# Substitutions in a minibinder against TusB

The target was the sulfurtransferase complex subunit TusB from Aliidiomarina.

Target sequence: MALLHVFSSFESFQRGISVIHSMSDEDSVLLRADALYQLVGDAQFGPRCHALKTDALARGLNPELFASVQWIDYADWVDLVVAHDASIDW

Starting binder sequence: NELEEFDENEGGPPGLVFRELRRMGVSRRRARKVARAFKLWQRYAPGAYRSIARQFSRAAAAGDQEEMVRLVQIIASAPRRFAAQIRRDQ

Co-folded model of the target and the binder:
């Protein structure tokens, strides 16, 4: 079963980080909204972790400075939703 | 199942969903899959279908891509949500 894990808050990402370490190889992660502030720092996220570009730009975050995630737009987000068996909002 | 077929030129809510997702940049195949899933809502939960259709129309008119993706998550869940009903009708 392939799950898309969507994190929309700074706090929810803190609670969800253990899920990221234990998730299936078929699972993917999307960081958006205030969860994007978790990118500030030395954390590395890997190729199955995505981040919503429009939310980052709205928050003054430059996607070019955070190469450890895959930056996506809304159409890419729909593609992820359709490619996974379910989406989980944290 | 014939109720799950979708003509890309049809009107009504599944047609609107297809065309708006295509305008966003979603692939034809994936936009069609979402539209087919919305037809399952029409068949198995017509009240919710009408409510979702109204919400999507408002989001599309407002250019609210975030709300459109939220509604796609709900729409795309139909095969899992209605699995028992689909099996019974086959």
């Amino acid at each position: 079963m392939a799950l898309l894990h969507v994190f929309s808050s700074f706090e929810s990402f803190q609670r969800g980080i253990s899920v990221i370490h234990s998730m299936s190889d078929e699972d993917s992660v999307l960081l958006r909204a205030d969860a994007l502030y978790q990118l500030v720092g030395d954390a590395q996220f890997g190729p199955r972790c995505h981040a919503l570009k429009t939310d980052a730009l709205a928050r003054g975050l430059n996607p070019e400075l955070f190469a450890s995630v895959q930056w996506i737009d809304y159409a890419d987000w729909v593609d992820l939703v359709v490619a996974h068996d379910a989406s989980i909002d944290w | 199942n014939e109720l799950e077929e979708f003509d890309e030129n049809e009107g009504g809510p599944p047609g609107l969903v297809f065309r708006e997702l295509r305008r966003m940049g979603v692939s034809r195949r994936r936009a069609r899959k979402v539209a087919r899933a919305f037809k399952l809502w029409q068949r198995y939960a017509p009240g919710a279908y009408r409510s979702i259709a109204r919400q999507f129309s408002r989001a599309a008119a407002a250019g609210d891509q975030e709300e459109m993706v939220r509604l796609v998550q709900i729409i795309a869940s139909a095969p899992r949500r209605f699995a028992a009903q689909i099996r019974r009708d086959q």

All structures and outcomes here were predicted by computer, with nothing measured in a laboratory.

## Gln73Met

The binder substitution Gln73Met weakened the modelled interaction. In the starting design, the first parent, Gln73 of helix 4 lay against the target's Val81 and Ser87. The variant could not be placed reliably, but methionine's longer, flexible side chain may have suited that spot less well.

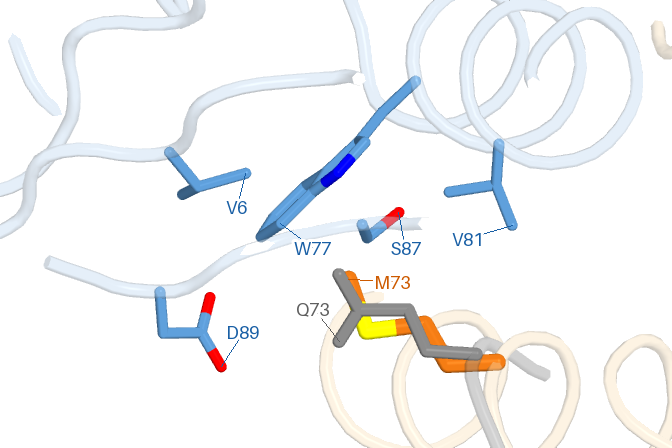
Gln73Met near the target's Trp77, Val81, Ser87 and Asp89, with the old side chain gray, the new one orange and target residues blue. These views use one predicted model apiece and draw its polar contacts as dashes; some don't hold up in repeat predictions, and the text doesn't count them.

## Gln73Tyr and Arg80His

Together, Gln73Tyr and Arg80His were predicted to diminish binding, and the variant's pose was uncertain. Tyrosine might have crowded the target's Val81 and Ser87, while histidine might have been too short to keep Arg80's hydrogen bond to the backbone of target Asp85. Either could have been responsible.

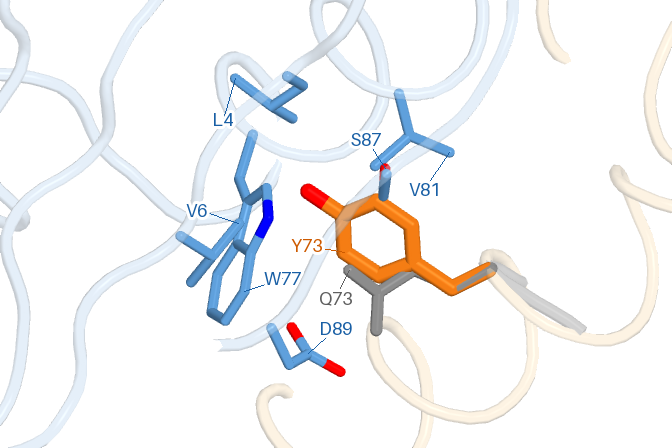
Gln73Tyr, overlaid on the parent's pose, near the target's Trp77, Val81 and Ser87.

## Leu21Tyr

Leu21Tyr left predicted affinity essentially unchanged. Like leucine, the tyrosine in helix 1 rested on the target's Val78. The binder's Met24 and Val72 gained contact with that valine, and Val72 also reached target Val81, yet the extra packing brought no advantage. The parent was kept.

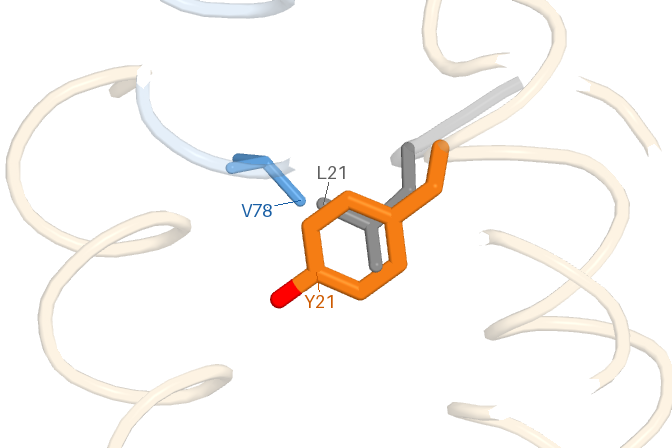
Leu21Tyr beside the target's Val78.

## Leu21Phe and Lys33Arg

Predicted affinity was lower with Leu21Phe and Lys33Arg. The original residues had touched the target's Val78 and Val82, respectively. Both replacements preserved chemical character while adding bulk, but without a dependable pose neither could be singled out.

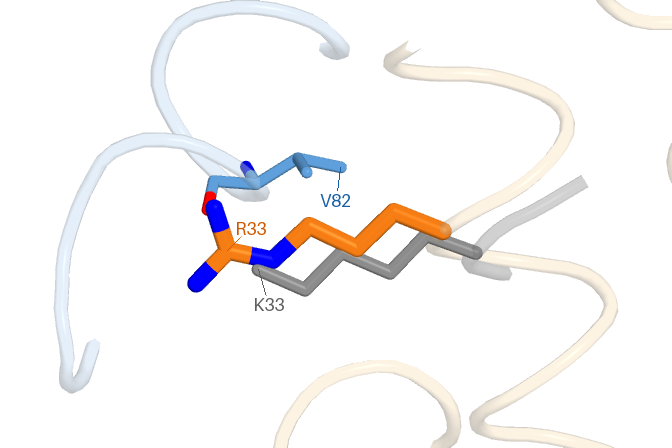
Lys33Arg beside the target's Val82.

## Val34Leu

Val34Leu made no appreciable difference to predicted binding and was not kept. Val34, in helix 2, had only grazed the target's Val82. Whether the longer leucine reached further was unclear, because the variant's position on the target was uncertain.

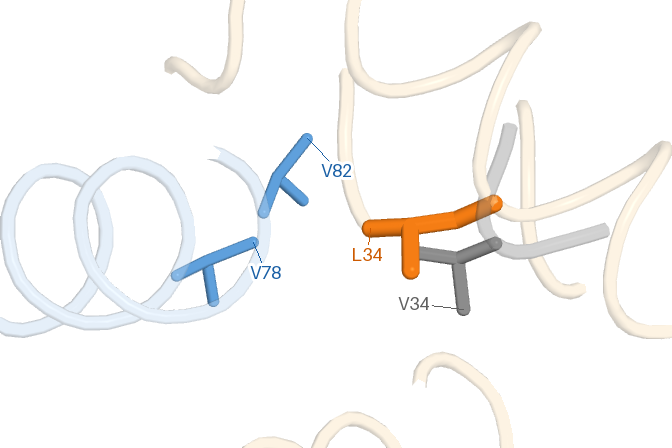
Val34Leu near the target's Val78 and Val82.

## Glu66Arg and Val69Tyr

The modelled interaction got weaker with Glu66Arg and Val69Tyr, both in helix 4. Glu66 had formed a salt bridge with the target's Arg32, and Val69 had nestled against target Tyr74 and Trp77. No trustworthy pose emerged, though repulsion between the arginines or crowding by the new ring were plausible causes.

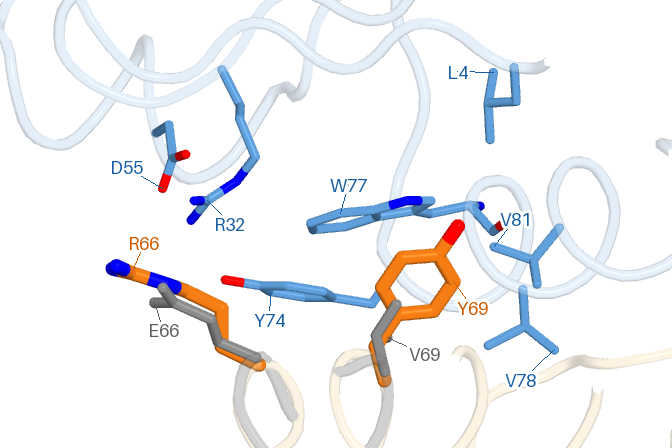
Glu66Arg and Val69Tyr, overlaid on the parent's pose, near the target's Arg32, Tyr74 and Trp77.

## Val26Gln

Val26Gln was predicted to diminish binding. From a binder loop, Val26 had covered the target's Ala75 and Val78. The new pose was unresolved, but a long, polar side chain probably matched these small hydrophobic residues poorly.

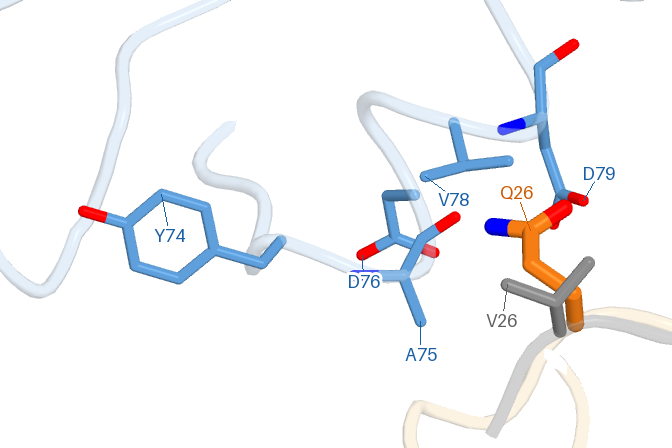
Val26Gln, overlaid on the parent's pose, near the target's Ala75, Val78 and Asp79.

## Arg30Lys and Glu67Gln

With Arg30Lys and Glu67Gln, predicted affinity was much higher, and this variant became the parent. Lys30, in helix 2, kept a positive charge against the target's Asp79 and still touched target Val82. Position 67 lost a negative charge and had no persistent target contact before or after.

Elsewhere, binder Gln73 gained a hydrogen bond to the target's Trp77. Binder Arg80 gave up its bond to target Asp85 and settled against target Met1, while binder Arg70 approached the like-charged target Arg32. A small shift in the binder's seating may have helped, but neither substitution was tested alone.

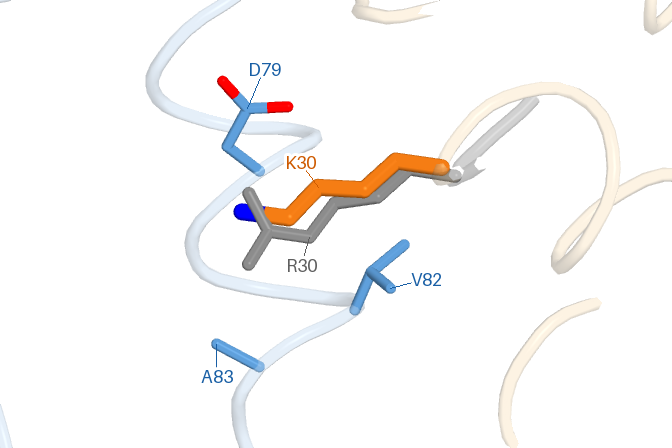
Arg30Lys near the target's Asp79, Val82 and Ala83.

## Gln42Arg

Predicted binding held steady with Gln42Arg, so the parent stayed. Neither side chain at this helix 2 position engaged the target consistently, leaving the added charge without an evident partner there.

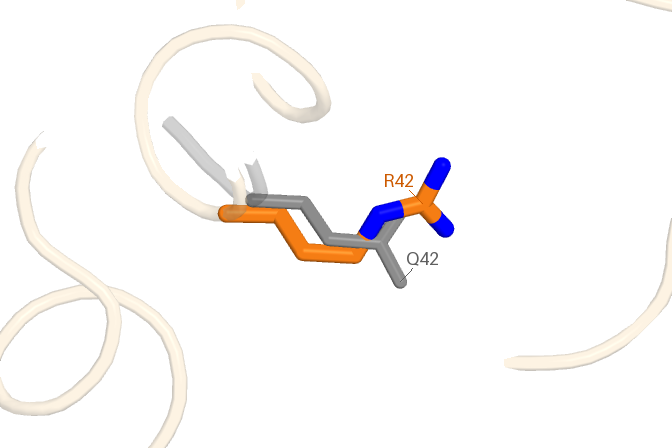
Gln42Arg, with no target residue near enough to show.

## Ala48Glu

Ala48Glu strengthened the modelled interaction and was carried forward. Neither alanine nor glutamate at this helix 3 position made lasting contact with the target, so the contacts did not explain the gain. An indirect effect on the binder's fold or overall charge was possible.

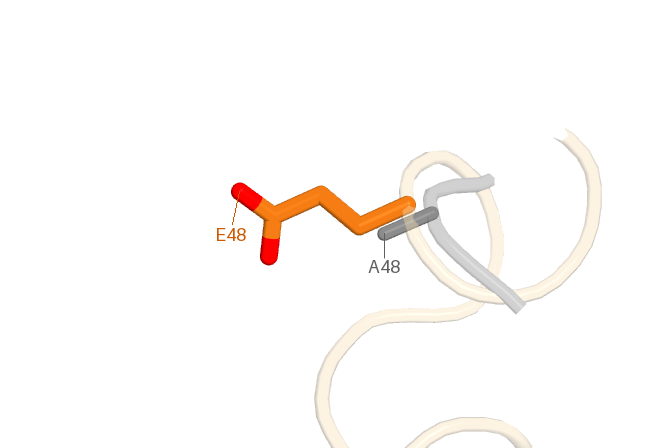
Ala48Glu, with no target residue within drawing range.

## Leu21Pro and Lys33Ala

Combining Leu21Pro with Lys33Ala made predicted affinity much lower and left the pose in doubt. In this parent, Leu21 only brushed the target's Val78, while Lys33 lay on target Val82. Proline lacks a backbone amide hydrogen and may have disrupted helix 1; alanine removed most of the hydrocarbon chain that had met Val82. Their shares of the loss could not be separated.

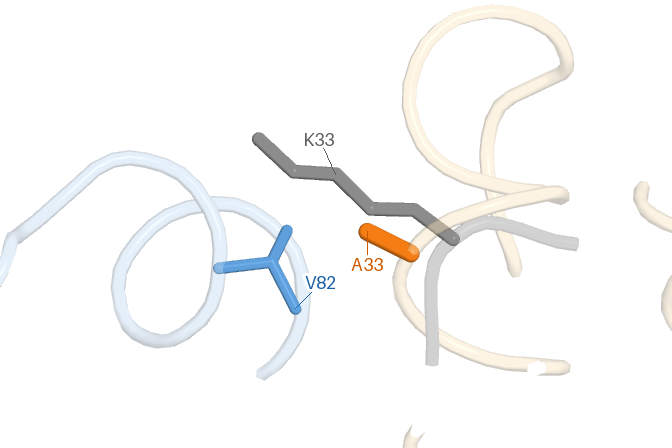
Lys33Ala beside the target's Val82.

## Gln42Arg and Glu66Ala

The pair Gln42Arg and Glu66Ala left the modelled interaction about as strong as before and was not adopted. Position 42 again had no regular target contact. Ala66 still touched the target's Tyr74 but lost the salt bridge to target Arg32. Binder Arg70 gained packing on target Trp77, while binder Lys30 left target Val82. The salt bridge thus appeared dispensable.

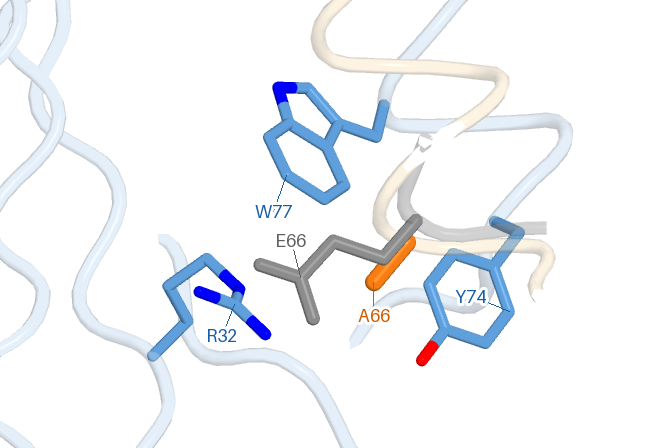
Glu66Ala near the target's Arg32, Tyr74 and Trp77.

## Leu21Phe and Lys30Phe

Leu21Phe with Lys30Phe was predicted to diminish binding. Phe21 sat more fully on the target's Val78, and Phe30 touched target Asp79 and Val82 but could not reproduce lysine's salt bridge to Asp79. Binder Val72 gained contact with target Val78 and Val81, whereas binder Val69 lost target Tyr74 and Val78. The missing charge pair or the rearranged packing may have outweighed what the rings added.

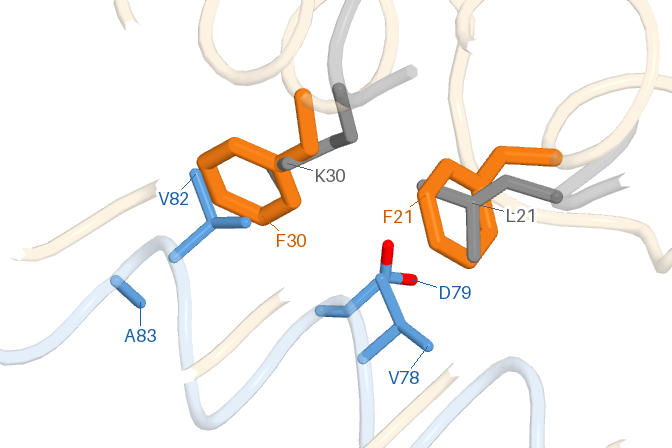
Leu21Phe and Lys30Phe near the target's Val78, Asp79 and Val82.

## Ser51Arg

Ser51Arg had no clear effect on predicted affinity, and the parent was retained. Even arginine's long side chain found no stable target contact from this helix 3 site, just as serine had found none.

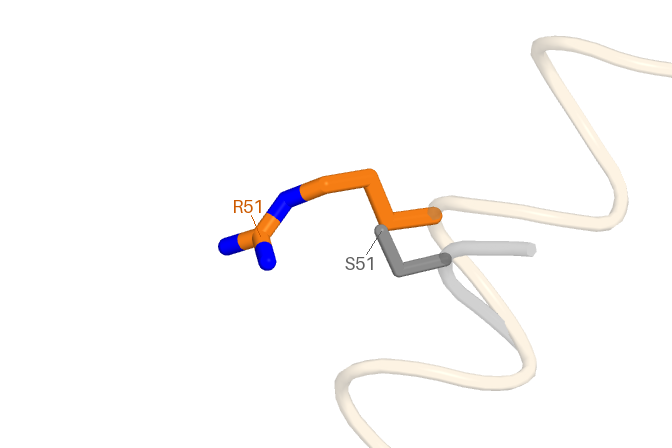
Ser51Arg, with no target residue close enough to appear.

## Val26Thr and Val72Tyr

The modelled interaction became far weaker with Val26Thr and Val72Tyr, and no reliable pose was found. Threonine resembles valine in shape but brought a hydroxyl to the position facing the target's Ala75 and Val78. Tyrosine added a large ring in helix 4, where Val72 had just skimmed target Val78 and Val81. Misplaced polarity, crowding or both could have accounted for the drop.

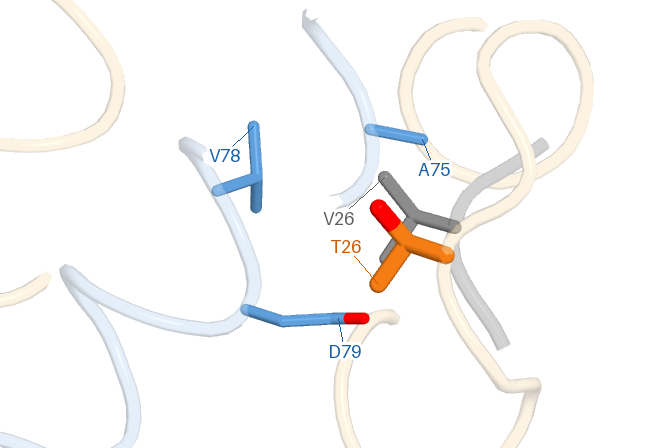
Val26Thr, overlaid on the parent's pose, near the target's Ala75, Val78 and Asp79.

## Lys33Met and Gln73Val

Predicted affinity stayed level with Lys33Met and Gln73Val, which were not kept. Met33 touched the target's Val82 as lysine had, suggesting that the hydrocarbon chain mattered more than the charge. Val73 retained target Val81 but lost glutamine's contact with target Ser87 and its hydrogen bonds to target Trp77 and Asp89. Those bonds seemed inessential, unless Met33 compensated for them.

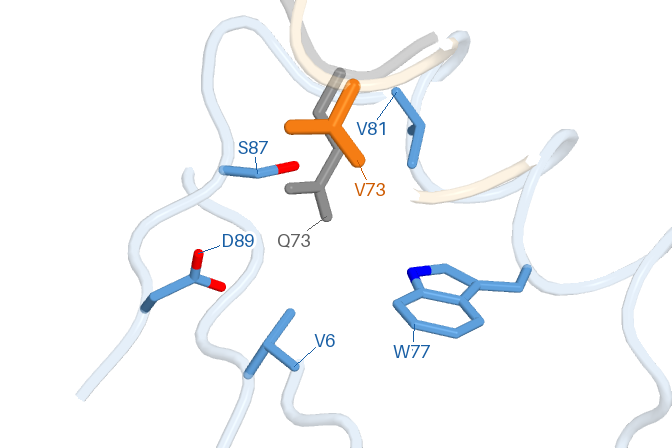
Gln73Val near the target's Trp77, Val81, Ser87 and Asp89.

## Glu66Ala and Ile86Arg

Glu66Ala together with Ile86Arg was predicted to boost binding, and both were kept. Ala66 again held the target's Tyr74 while giving up target Arg32; binder Arg70 gained target Trp77, and binder Lys30 lost target Val82. Position 86, late in helix 4, made no sustained target contact with either side chain. Because Glu66Ala had been neutral alongside Gln42Arg, Arg86 may have contributed indirectly, but it was never tested alone and the contacts did not explain the gain.

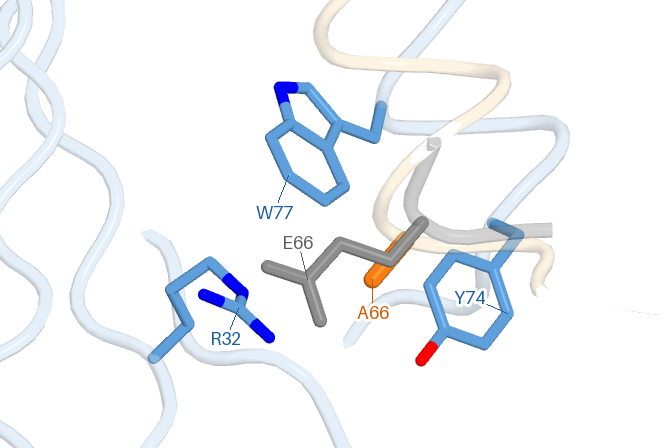
Glu66Ala with the target's Arg32, Tyr74 and Trp77.

## The resulting design

The best design carried Arg30Lys, Ala48Glu, Glu66Ala, Glu67Gln and Ile86Arg. Its predicted affinity was much higher than the starting design's, and its interface was modelled with confidence.

Final binder sequence: NELEEFDENEGGPPGLVFRELRRMGVSRRKARKVARAFKLWQRYAPGEYRSIARQFSRAAAAGDQAQMVRLVQIIASAPRRFAAQRRRDQ

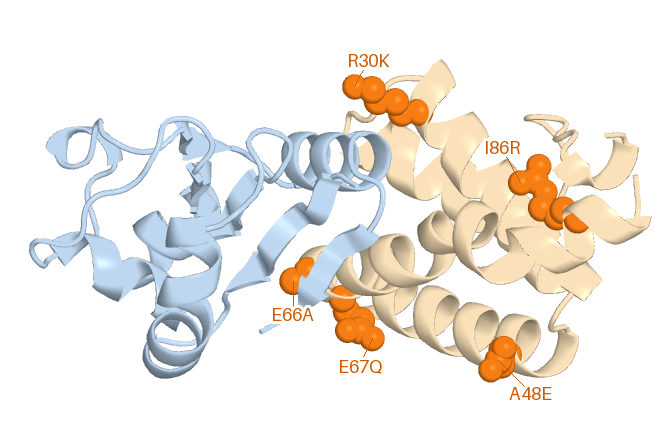
The final complex, with the target pale blue, the binder pale orange and side chains that differ from the start as orange spheres.

## What the predictions favored for TusB

The predictions favored covering the largely hydrophobic face of the target helix running from Tyr74 to Val82. Compact nonpolar side chains suited its center: binder Val26 on target Ala75 and Val78, and binder Val69 on target Tyr74, Trp77 and Val78. Binder position 21 accepted leucine or tyrosine against target Val78, and position 33 offered a long lysine or methionine to target Val82.

Around that patch, the models favored a positive residue at binder position 30, lysine in the best design, opposite target Asp79. Binder Gln73 reached target Trp77, Val81, Ser87 and Asp89, although valine was tolerated there alongside Met33. Binder Gln65 and Ala66 bordered target Tyr74, with no apparent need for a salt bridge to target Arg32. Binder Arg70 and Arg80 rested on target Trp77 and Met1, respectively. The retained substitutions at binder positions 48, 67 and 86 had no steady target contact and offered no structural rule.

The clearest binder choices to avoid were glutamine at 26 and methionine at 73, each of which lowered predicted affinity alone. Paired substitutions also cautioned, less conclusively, against proline or phenylalanine at 21, threonine at 26, alanine or arginine at 33, arginine at 66, histidine at 80, and aromatic rings at 30, 69, 72 or 73.